Mutating a minibinder against an Actinomycetes phosphotransferase family protein

Target sequence: MSDAAAPPGLDLPQVEAWCATHLGAAPPLDVTSVGVGQSNLTYRVVDRTGRAWALRRPPTGPLRPTAHDVVREARILRCVAGGPPVPVVAGVCEDVAVTGAPFYVMDFVEGVVLDGDDAAATLDPDARARFGEACVDALVAVHEVPPERAGLRVRRPDGEPYVVRQLRRWRSQVVDTGAPAPDGLLDVHDLLAARVPPEAGAGIVHGDFRPGNLVVARDGSVAAVLDWELCTSGDVLTDVGWLTAWWRGARFGSWGPQGLPGFDGAEALAARYAARTGRADALEHLATYEAFALWRLACIAHGVHLRFAGGQMGAAPESLDALAERPRVLVEAAADLLS

Starting binder sequence: MPRAYILHEEVKGKPLAVEVEVDDEEDPEKLLEEKILEGIEVAKKEVDGNVLTYYFKSFEDAKEFLERLGRFFGIELSEFFEKVVEKFHKKFTS

The predicted pose of the binder on its target:
């Protein structure tokens, strides 16, 4: 038995036995938490021989309604394998007796996740330029996987556009909170609803494709696309707008490559996507899809603000003020794109 | 696992809808209608790929459908939006 303290959420002896049996791992396992801005927990797991995996499980505590999302995530990863670069799923455990929750284990992919200036500093300018191209190429590869392969049904060609459905869903969520919507949110909703372009066609939508969910190699290539928990069938151009919104993340207080030496600009990414896919509407309607992404982020940020404010436990007033402002900044950015 | 959404649309009087997004299920319509909606009158149904929208004449029927979804799958079914908000909680608070 290892004397090293295991991170919370793992029954280390039982996880070791499971990994030995199902993965051929050689105990003892060295386990460390991998901190990311995600609700699910990820651990780096290294066996005696130096083989490394990532183990992913739901948050600790009583099993929540979303406990099965990690199993769905692993299934999607297996289904898209061979298309975009994704970690190889090594095993899935649905037996909650092993560590108190379902979990899956995948190969650990080496690289850097670009979530700040320190991470970006690990890439030289040539690698930064290659990353812009590799990022788009990875997204094209996601969108080339047929939805049926991932267990997703093809949407009807004459059905309601995906963006219209998403606008309705998120608007209803904001209204249902009972709190006042952020200033301008509902006005931007109406502008977007009036401008929804013809849908480019149904495909796999990753749902959170951004630098923070990519493992980047030293040469700028994309080694893995992570975080498939929002994956669904929808309008593939919504992923393009999401990517460009986060690429310009400084506009809403997040890190993004836009304007930093060596990195491509967001429009260059959209242009490459259009060239690679033949979808000229990716560039033609970029402003609308990016505005939709920013509007949806405003809805999300509003929910974060309300949760934090409603459940506040010693939060600093400055922190609460910043949380309240983020939806307004996102709404303004979306409105600017539509003006 | 299905994701379910209550839609509060007031355009058509008081139509209440539950939108269920189902993936990795061979016949989701049959599953929902035969196993979960038994005895609940559905006023209108729409199907678009893996999204099935059931409209009800009362909030009580829509709520009963949601509760049965939770019981059938052996978990408390949560709103997709709560999951997304939780996912981004740390990103927006750090």
């Amino acid at each position: 038995m290892s004397d090293a303290a295991a991170p919370p959420g793992l029954d280390l002896p039982q996880v070791e036995a499971w990994c030995a049996t199902h993965l051929g791992a050689a105990p003892p396992l060295d386990v460390t938490s991998v901190g990311v801005g995600q609700s699910n927990l990820t651990y780096r797991v290294v066996d005696r021989t130096g083989r490394a995996w990532a183990l992913r499980r739901p948050p600790t505590g009583p099993l929540r309604p979303t406990a099965h999302d990690v199993v769905r995530e692993a299934r999607i990863l297996r289904c898209v394998a061979g298309g975009p670069p994704v970690p190889v799923v090594a095993g899935v455990c649905e037996d909650v007796a092993v560590t108190g929750a379902p979990f899956y284990v995948m190969d650990f992919v080496e690289g850097v996740v670009l979530d700040g200036d320190d991470a970006a500093a690990t890439l030289d300018p040539d690698a930064r330029a290659r990353f812009g191209e590799a990022c788009v190429d990875a997204l094209v590869a996601v969108h080339e996987v047929p939805p049926e392969r991932a267990g997703l049904r093809v949407r009807r060609p004459d059905g309601e556009p995906y963006v219209v459905r998403q606008l309705r869903r998120w608007r209803s969520q904001v209204v249902d909170t009972g709190a006042p919507a952020p200033d301008g949110l509902l006005d931007v909703h109406d502008l977007l609803a009036a401008r929804v372009p013809p849908e480019a066609g149904a495909g796999i939508v990753h749902g959170d494709f951004r630098p923070g969910n990519l493992v980047v190699a030293r040469d700028g290539s994309v080694a893995a696309v992570l975080d498939w928990e929002l994956c669904t069938s929808g309008d593939v151009l919504t992923d393009v707008g999401w990517l460009t919104a986060w690429w310009r993340g400084a506009r809403f207080g997040s890190w993004g490559p836009q304007g930093l030496p060596g990195f491509d600009g967001a429009e260059a990414l959209a242009a490459r996507y259009a060239a690679r896919t033949g979808r000229a509407d990716a560039l033609e309607h970029l402003a609308t899809y990016e505005a939709f992404a920013l509007w949806r982020l405003a809805c999300i940020a509003h929910g974060v603000h309300l949760r934090f404010a409603g459940g506040q436990m010693g939060a600093a007033p400055e922190s609460l003020d910043a949380l309240a402002e983020r939806p307004r900044v996102l709404v303004e950015a979306a409105a600017d794109l539509l003006s | 696992m299905p994701r379910a959404y209550i839609l509060h649309e007031e355009v058509k009087g008081k139509p209440l809808a539950v939108e269920v997004e189902v993936d990795d299920e061979e016949d989701p319509e049959k599953l929902l209608e035969e196993k979960i909606l038994e005895g609940i009158e559905v006023a209108k149904k729409e199907v678009d790929g893996n999204v099935l929208t059931y409209y009800f004449k009362s909030f009580e029927d829509a709520k009963e459908f949601l509760e049965r979804l939770g019981r059938f799958f052996g978990i408390e079914l949560s709103e997709f939006f709560e999951k997304v908000v939780e996912k981004f909680h740390k990103k927006f608070t750090s």

All structures and binding changes described here are computed predictions, not laboratory measurements.

1. Weaker or stronger: the binder with E19->Q + G49->D + F81->M? Prediction: Weaker, so the starting design remains the baseline. In the baseline, strand residue E19 forms salt bridges with target R165, R168 and R169, loop residue G49 grazes target R153 to R156, and helical F81 rests against target R169, W170 and Q173. The variant cannot be placed reliably on the target. Removing a negative charge from an arginine cluster is a plausible cost, though this variant does not isolate it.

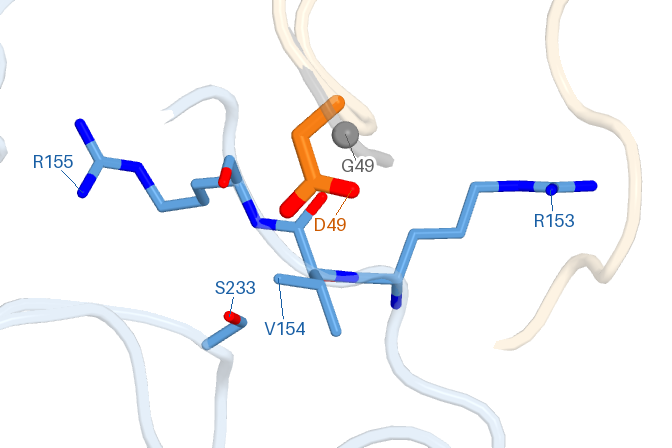
Binder G49->D, overlaid on the baseline pose near target R153, V154 and R155, with the old side chain gray, the new one orange and target residues blue. Here and below, any dashes link polar atoms that lie close in one sampled model; only those that persist from model to model count as bonds in the text.

2. Suppose F81->I + K87->Y were introduced into the binder. What would happen to its binding? Prediction: It would probably weaken. Both positions lie in the binder's third helix, where F81 lies against target W170 and its neighbors, and K87 pairs with target D208, D227 and E229. The new contacts are uncertain. Tyrosine cannot supply a positive charge to that acidic patch, and branched isoleucine may fit poorly, so either could be responsible.

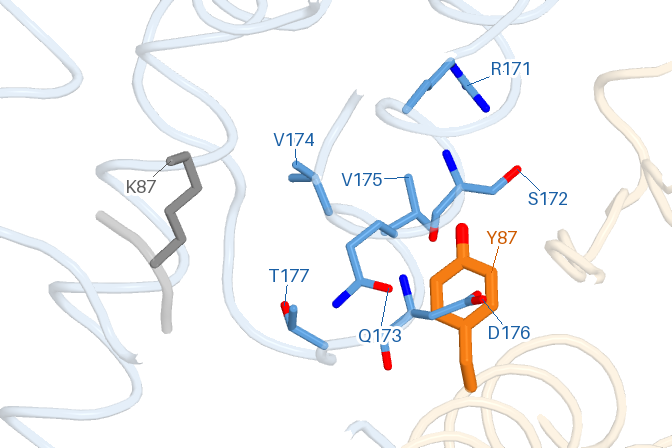
Binder K87->Y, overlaid on the baseline pose, with target residues R171 to T177 drawn.

3. Does E21->R + D27->E strengthen or weaken the complex with the target? Prediction: Weakens it greatly. Binder E21, on the second strand, makes a salt bridge with target R169 and a hydrogen bond to target T232, whereas D27 in the first helix only brushes target R153. No dependable pose emerges. The charge reversal is the likelier cause, since it would set one arginine against another, while D27->E keeps its charge.

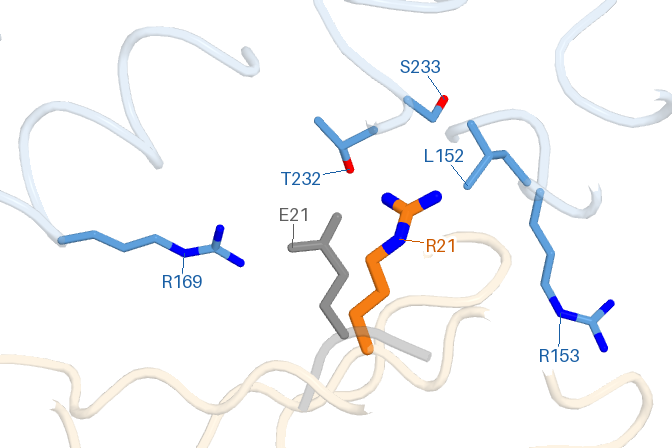
Binder E21->R, overlaid on the baseline pose near target R153, R169 and T232.

4. Is the E9->D variant a stronger binder than the baseline? Prediction: No, equivalent, and it is not adopted. Neither acid at this loop position keeps a steady contact with the target, which probably explains why shortening the side chain matters so little. Elsewhere, binder F81 loses its packing against target R169 at no evident cost.

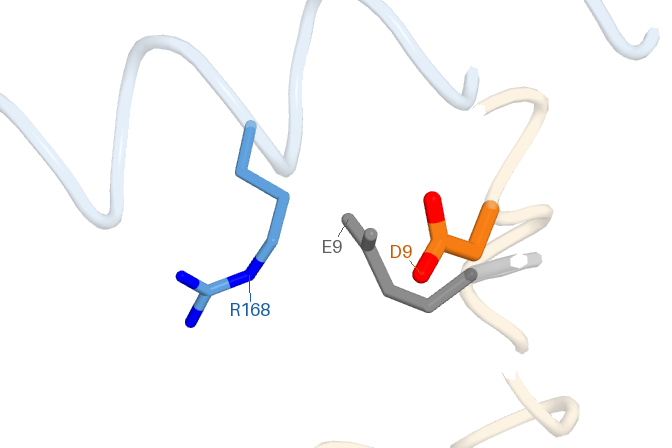
Binder E9->D, shown with target R168.

5. Weaker or stronger: the binder with R3->P + D23->S + F92->L? Prediction: Weaker. In the baseline, strand residue R3 hydrogen-bonds to the backbone of target E229, loop residue D23 pairs with target R72 and R75, and helical F92 nestles among target I300, A301, V304 and R326. The variant's placement is unresolved, and each mutation is suspect: proline disrupts strands, serine lacks the charge, and leucine offers less packing surface.

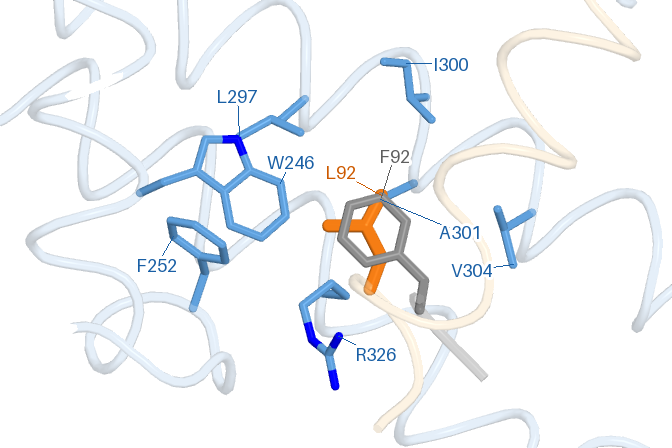
Binder F92->L, shown with target L297, I300, A301, V304 and R326.

6. Suppose the binder carried E26->R + F81->R + F88->Y. What would happen to its binding? Prediction: It would probably weaken. The backbone of binder E26 hydrogen-bonds to target R153, F81 lies against target R169, and F88 sits among target D208, W242, W246 and I300. Without a trustworthy pose, the cause can only be inferred. Both new arginines would approach target arginines, and the tyrosine hydroxyl might suit a largely nonpolar pocket poorly.

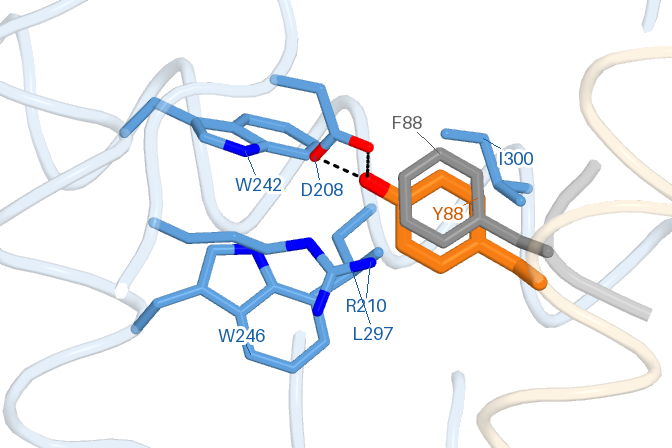
Binder F88->Y, shown with target D208, W242, W246 and I300.

7. Does M1->Q + E25->K + N50->F strengthen or weaken the complex? Prediction: Does neither, so the baseline stays. Binder F50 extends its loop's packing from target R153 to V154 and R155, and the backbone of binder I6 gains a hydrogen bond to target S172. However, binder position 1 no longer rests on target H68, position 25 loses its backbone hydrogen bond to target R153, and binder R3 and E21 lose hydrogen bonds too. The gains and losses may simply cancel.

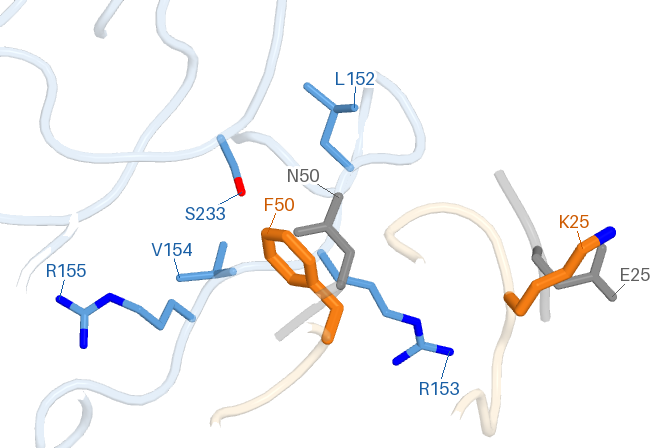
Binder N50->F + E25->K, shown with target L152, R153, V154 and R155.

8. Is the E21->L + V51->I + F81->L variant a stronger binder than the baseline? Prediction: No, weaker. Leucine cannot reproduce the polar contacts of binder E21 with target R169 and T232. The other mutations reshape nonpolar side chains, with strand residue V51 resting on target R165 and F81 on target R169, W170 and Q173. The bound arrangement is uncertain, so losing the acid is a reasonable but unproven explanation.

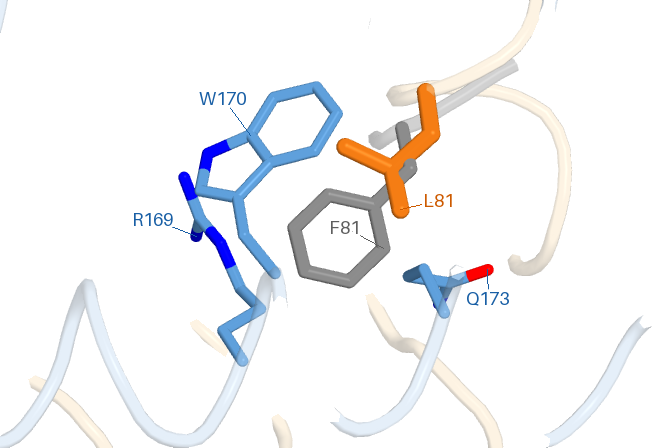
Binder F81->L, shown with target R169, W170 and Q173.

9. Weaker or stronger: the binder with E9->D + G49->D + F81->M? Prediction: Stronger, and this variant becomes the baseline. Where glycine hardly reached the target, binder D49 forms a salt bridge with target R153, lies against target R156 and hydrogen-bonds to its backbone. Flexible M81 keeps phenylalanine's packing partners, and D9 still has no lasting contact. The new acid in an arginine-rich loop plausibly outweighs losses elsewhere, including the bridge from binder D23 to target R72, although its effect cannot be separated from methionine's.

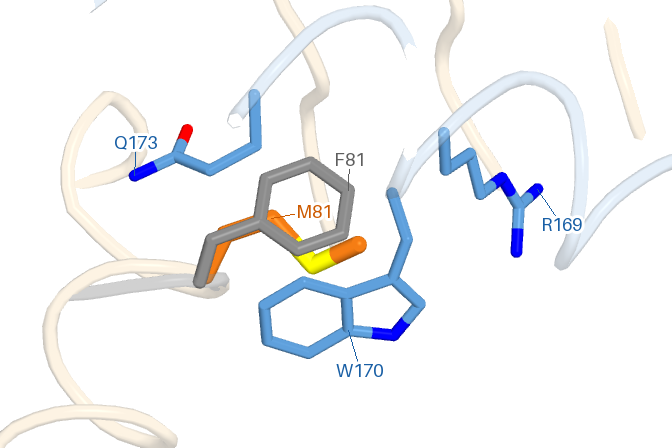
Binder F81->M, shown with target R169, W170 and Q173.

10. Suppose E82->F + K90->E + F92->Y were introduced. What would happen to binding? Prediction: It would probably weaken sharply. All lie in the binder's third helix, where the E82 backbone hydrogen-bonds to target R307, K90 rests on target G37, and F92 fills a site lined by target L297, I300, A301, V304 and R326. No reliable complex is modelled. Burying a hydroxyl there could be costly, but so could either change of charge.

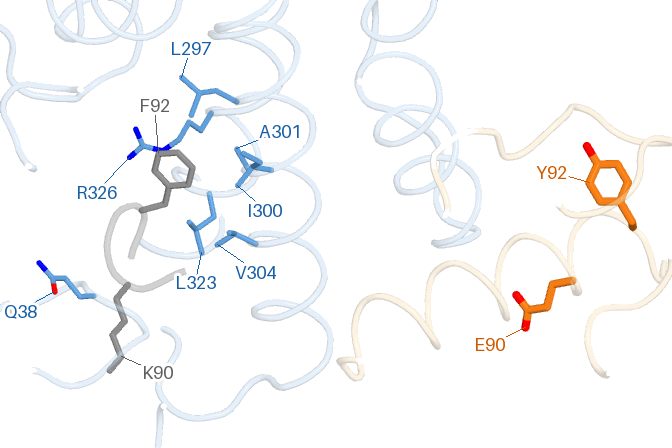
Binder F92->Y + K90->E, overlaid on the baseline pose near target Q38, I300, V304 and R326.

11. Does R3->T + E82->Y + K91->F strengthen or weaken the complex? Prediction: Weakens it. Binder T3 loses the hydrogen bonds that arginine made to the backbone of target E229 and C231. Binder Y82 leans on target R307 without the former backbone hydrogen bond. Binder F91 packs against target R210 and W246, removing a positive charge from beside R210. That relief looks favorable, but the lost hydrogen bonds may outweigh it.

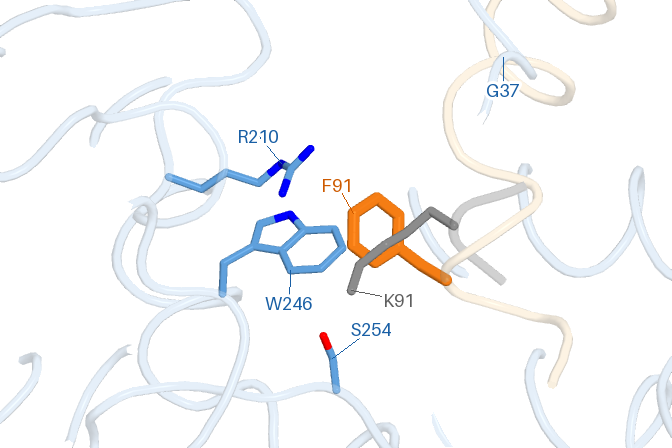
Binder K91->F, shown with target G37, R210, W246 and S254.

12. Is the Y5->F + E10->R + F92->Y variant a stronger binder than the baseline? Prediction: No, weaker. On the binder's first strand, F5 preserves the packing against target R169, while loop residue R10 loosens the contact with target V175. Binder Y92 hydrogen-bonds to target R326 and still meets V304, but gives up target L297, I300 and A301. Trading nonpolar packing for a hydrogen bond may be a poor exchange, though the charge reversal at binder position 10 could also contribute.

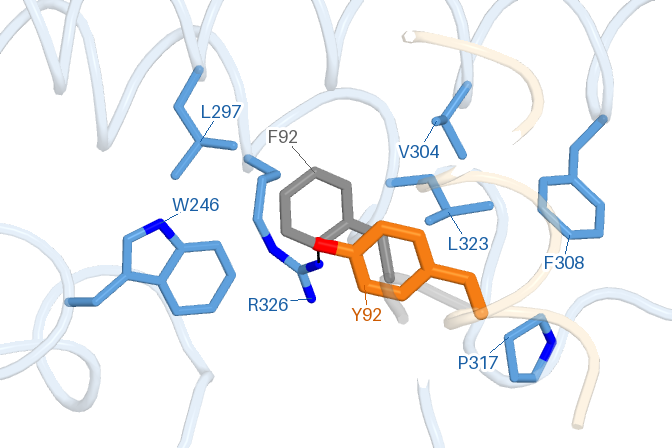
Binder F92->Y, shown with target L297, V304 and R326.

13. Weaker or stronger: the binder with P28->Q + K90->Q? Prediction: Stronger, and both mutations join the baseline. In the first helix, binder Q28 hydrogen-bonds to target R153, which proline only skimmed. In the third, Q90 lies against target V36 as well as G37. Binder D23 regains its salt bridge with target R72, although binder E25 loses its backbone hydrogen bond to target R153. A neutral amide appears to suit both sites, but neither mutation can take sole credit.

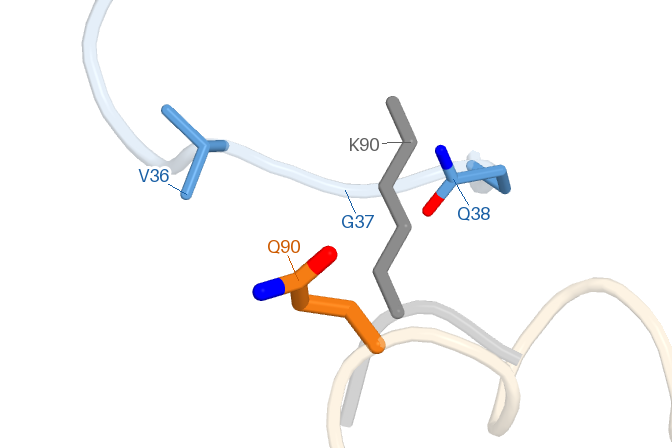
Binder K90->Q, shown with target V36, G37 and Q38.

14. Suppose E19->Q alone were introduced. What would happen to binding? Prediction: It would probably weaken a great deal. The salt bridges from binder E19 to target R168 and R169 give way to a hydrogen bond with R169. Other contacts shift, with binder E21 gaining a bridge to target R165 and binder D23 losing its bridge to target R75. Glutamine is nearly the size of glutamate, so charge appears to be what matters. This probably also explains variant 1, whose other mutations both occur in the improved variant 9.

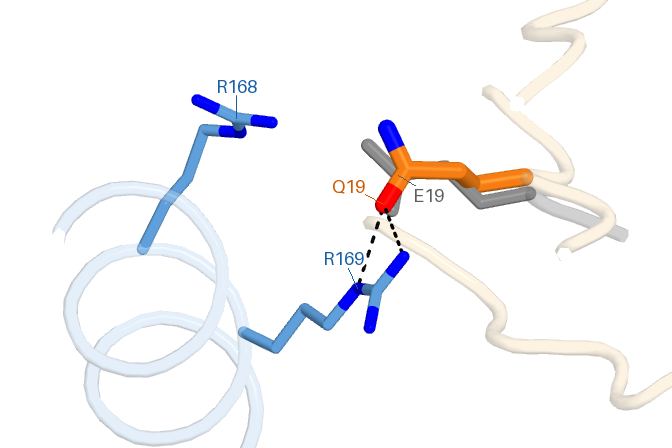
Binder E19->Q, shown with target R168 and R169.

15. Does R3->T alone strengthen or weaken the complex? Prediction: Weakens it greatly. Binder R3 sits near the like charge of target R72, yet reaches the backbone of target E229 and C231 to make hydrogen bonds. The shorter threonine holds no stable contact. Those bonds seem to be worth much more than the repulsion costs, which also fits the predicted losses in variants 5 and 11.

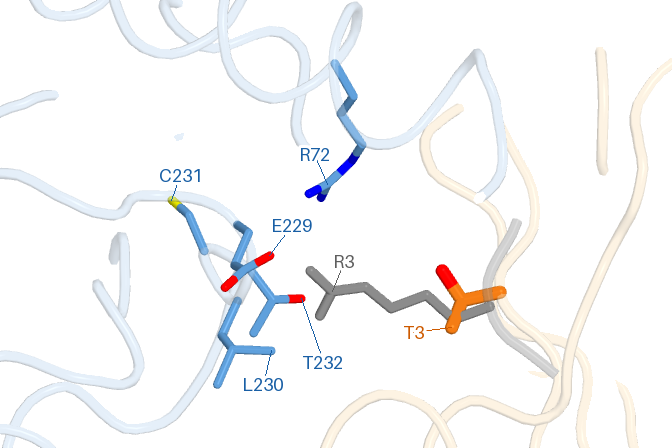
Binder R3->T, shown with target R72, E229 and C231.

16. Is the E79->D variant a stronger binder than the baseline? Prediction: Yes, stronger, and the mutation is carried forward. This binder residue lies in the loop just before the third helix and only grazes target Q173, whichever acid is present. Elsewhere, binder H89 stops packing against target Q38. The contacts do not explain the gain.

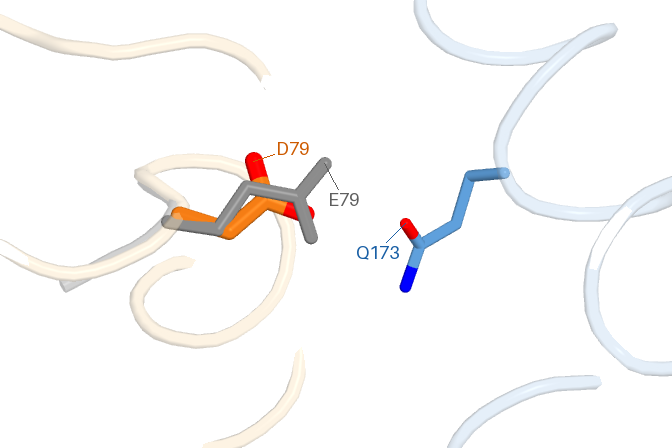
Binder E79->D, shown with target Q173.

17. Weaker or stronger: the binder with D23->G + E25->W? Prediction: Far weaker, so the baseline stands. Binder D23 forms salt bridges with target R72 and R75, rests on target L152 and shares a backbone hydrogen bond with target R153, against which binder E25 also packs. The variant has no well-defined pose. Glycine would remove the bridges and loosen the loop, while bulky tryptophan would replace another acid beside an arginine, and either could do harm.

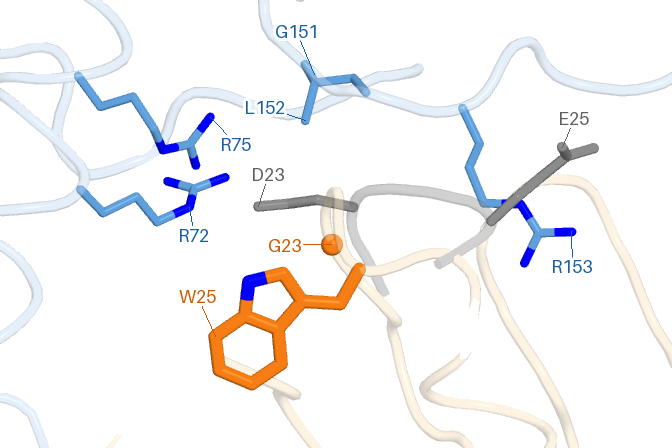
Binder D23->G + E25->W, shown with target R72, R75, L152 and R153.

The best design overall is variant 16, which carries E9->D + P28->Q + G49->D + E79->D + F81->M + K90->Q. It is predicted to bind far better than the starting design, with a confidently modelled interface.

Final binder sequence: MPRAYILHDEVKGKPLAVEVEVDDEEDQEKLLEEKILEGIEVAKKEVDDNVLTYYFKSFEDAKEFLERLGRFFGIELSDFMEKVVEKFHQKFTS

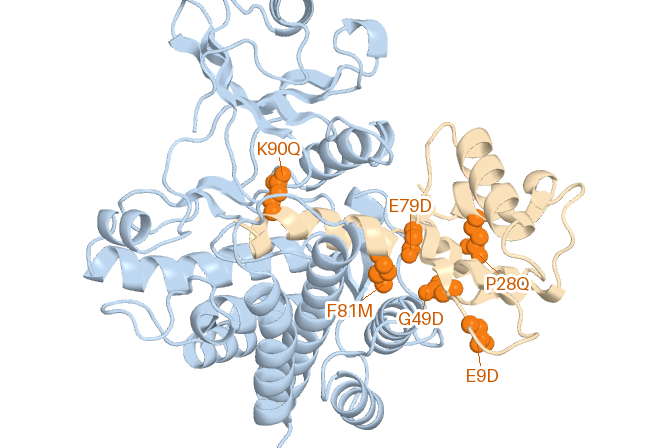
The whole final complex, with the target pale blue, the binder pale orange and side chains that differ from the start as orange spheres.

The predictions favor a binder that meets this target's many arginines with acids and hydrogen-bonding groups. The clearest case is binder E19, facing target R168 and R169. The modelled contacts also support binder E21 at target R169, D23 at target R72 and R75, D48 at target R165, and D49 and Q28 at target R153. Positive charge is favored where it has specific partners: binder R3 reaches the backbone of target E229 and C231, and binder K87, never mutated alone, meets target D208, D227 and E229.

The binder's third helix supplies most of the nonpolar packing. Here the predictions favor methionine or phenylalanine at position 81 against target W170, valines at 84 and 85 against the target helix bearing I300 and V304, and phenylalanines at 88 and 92 among target W242, W246, L297 and I300. They also favor aspartate at binder position 79, for no evident reason, and glutamine at 90 when combined with Q28.

Above all, the predictions argue against neutralizing binder E19 or trading R3 for a short side chain. Less certainly, because these mutations came in groups, they disfavor removing the charges at binder positions 21, 23 and 87, adding arginines opposite the target's own, and putting hydroxyls on binder F88 or F92.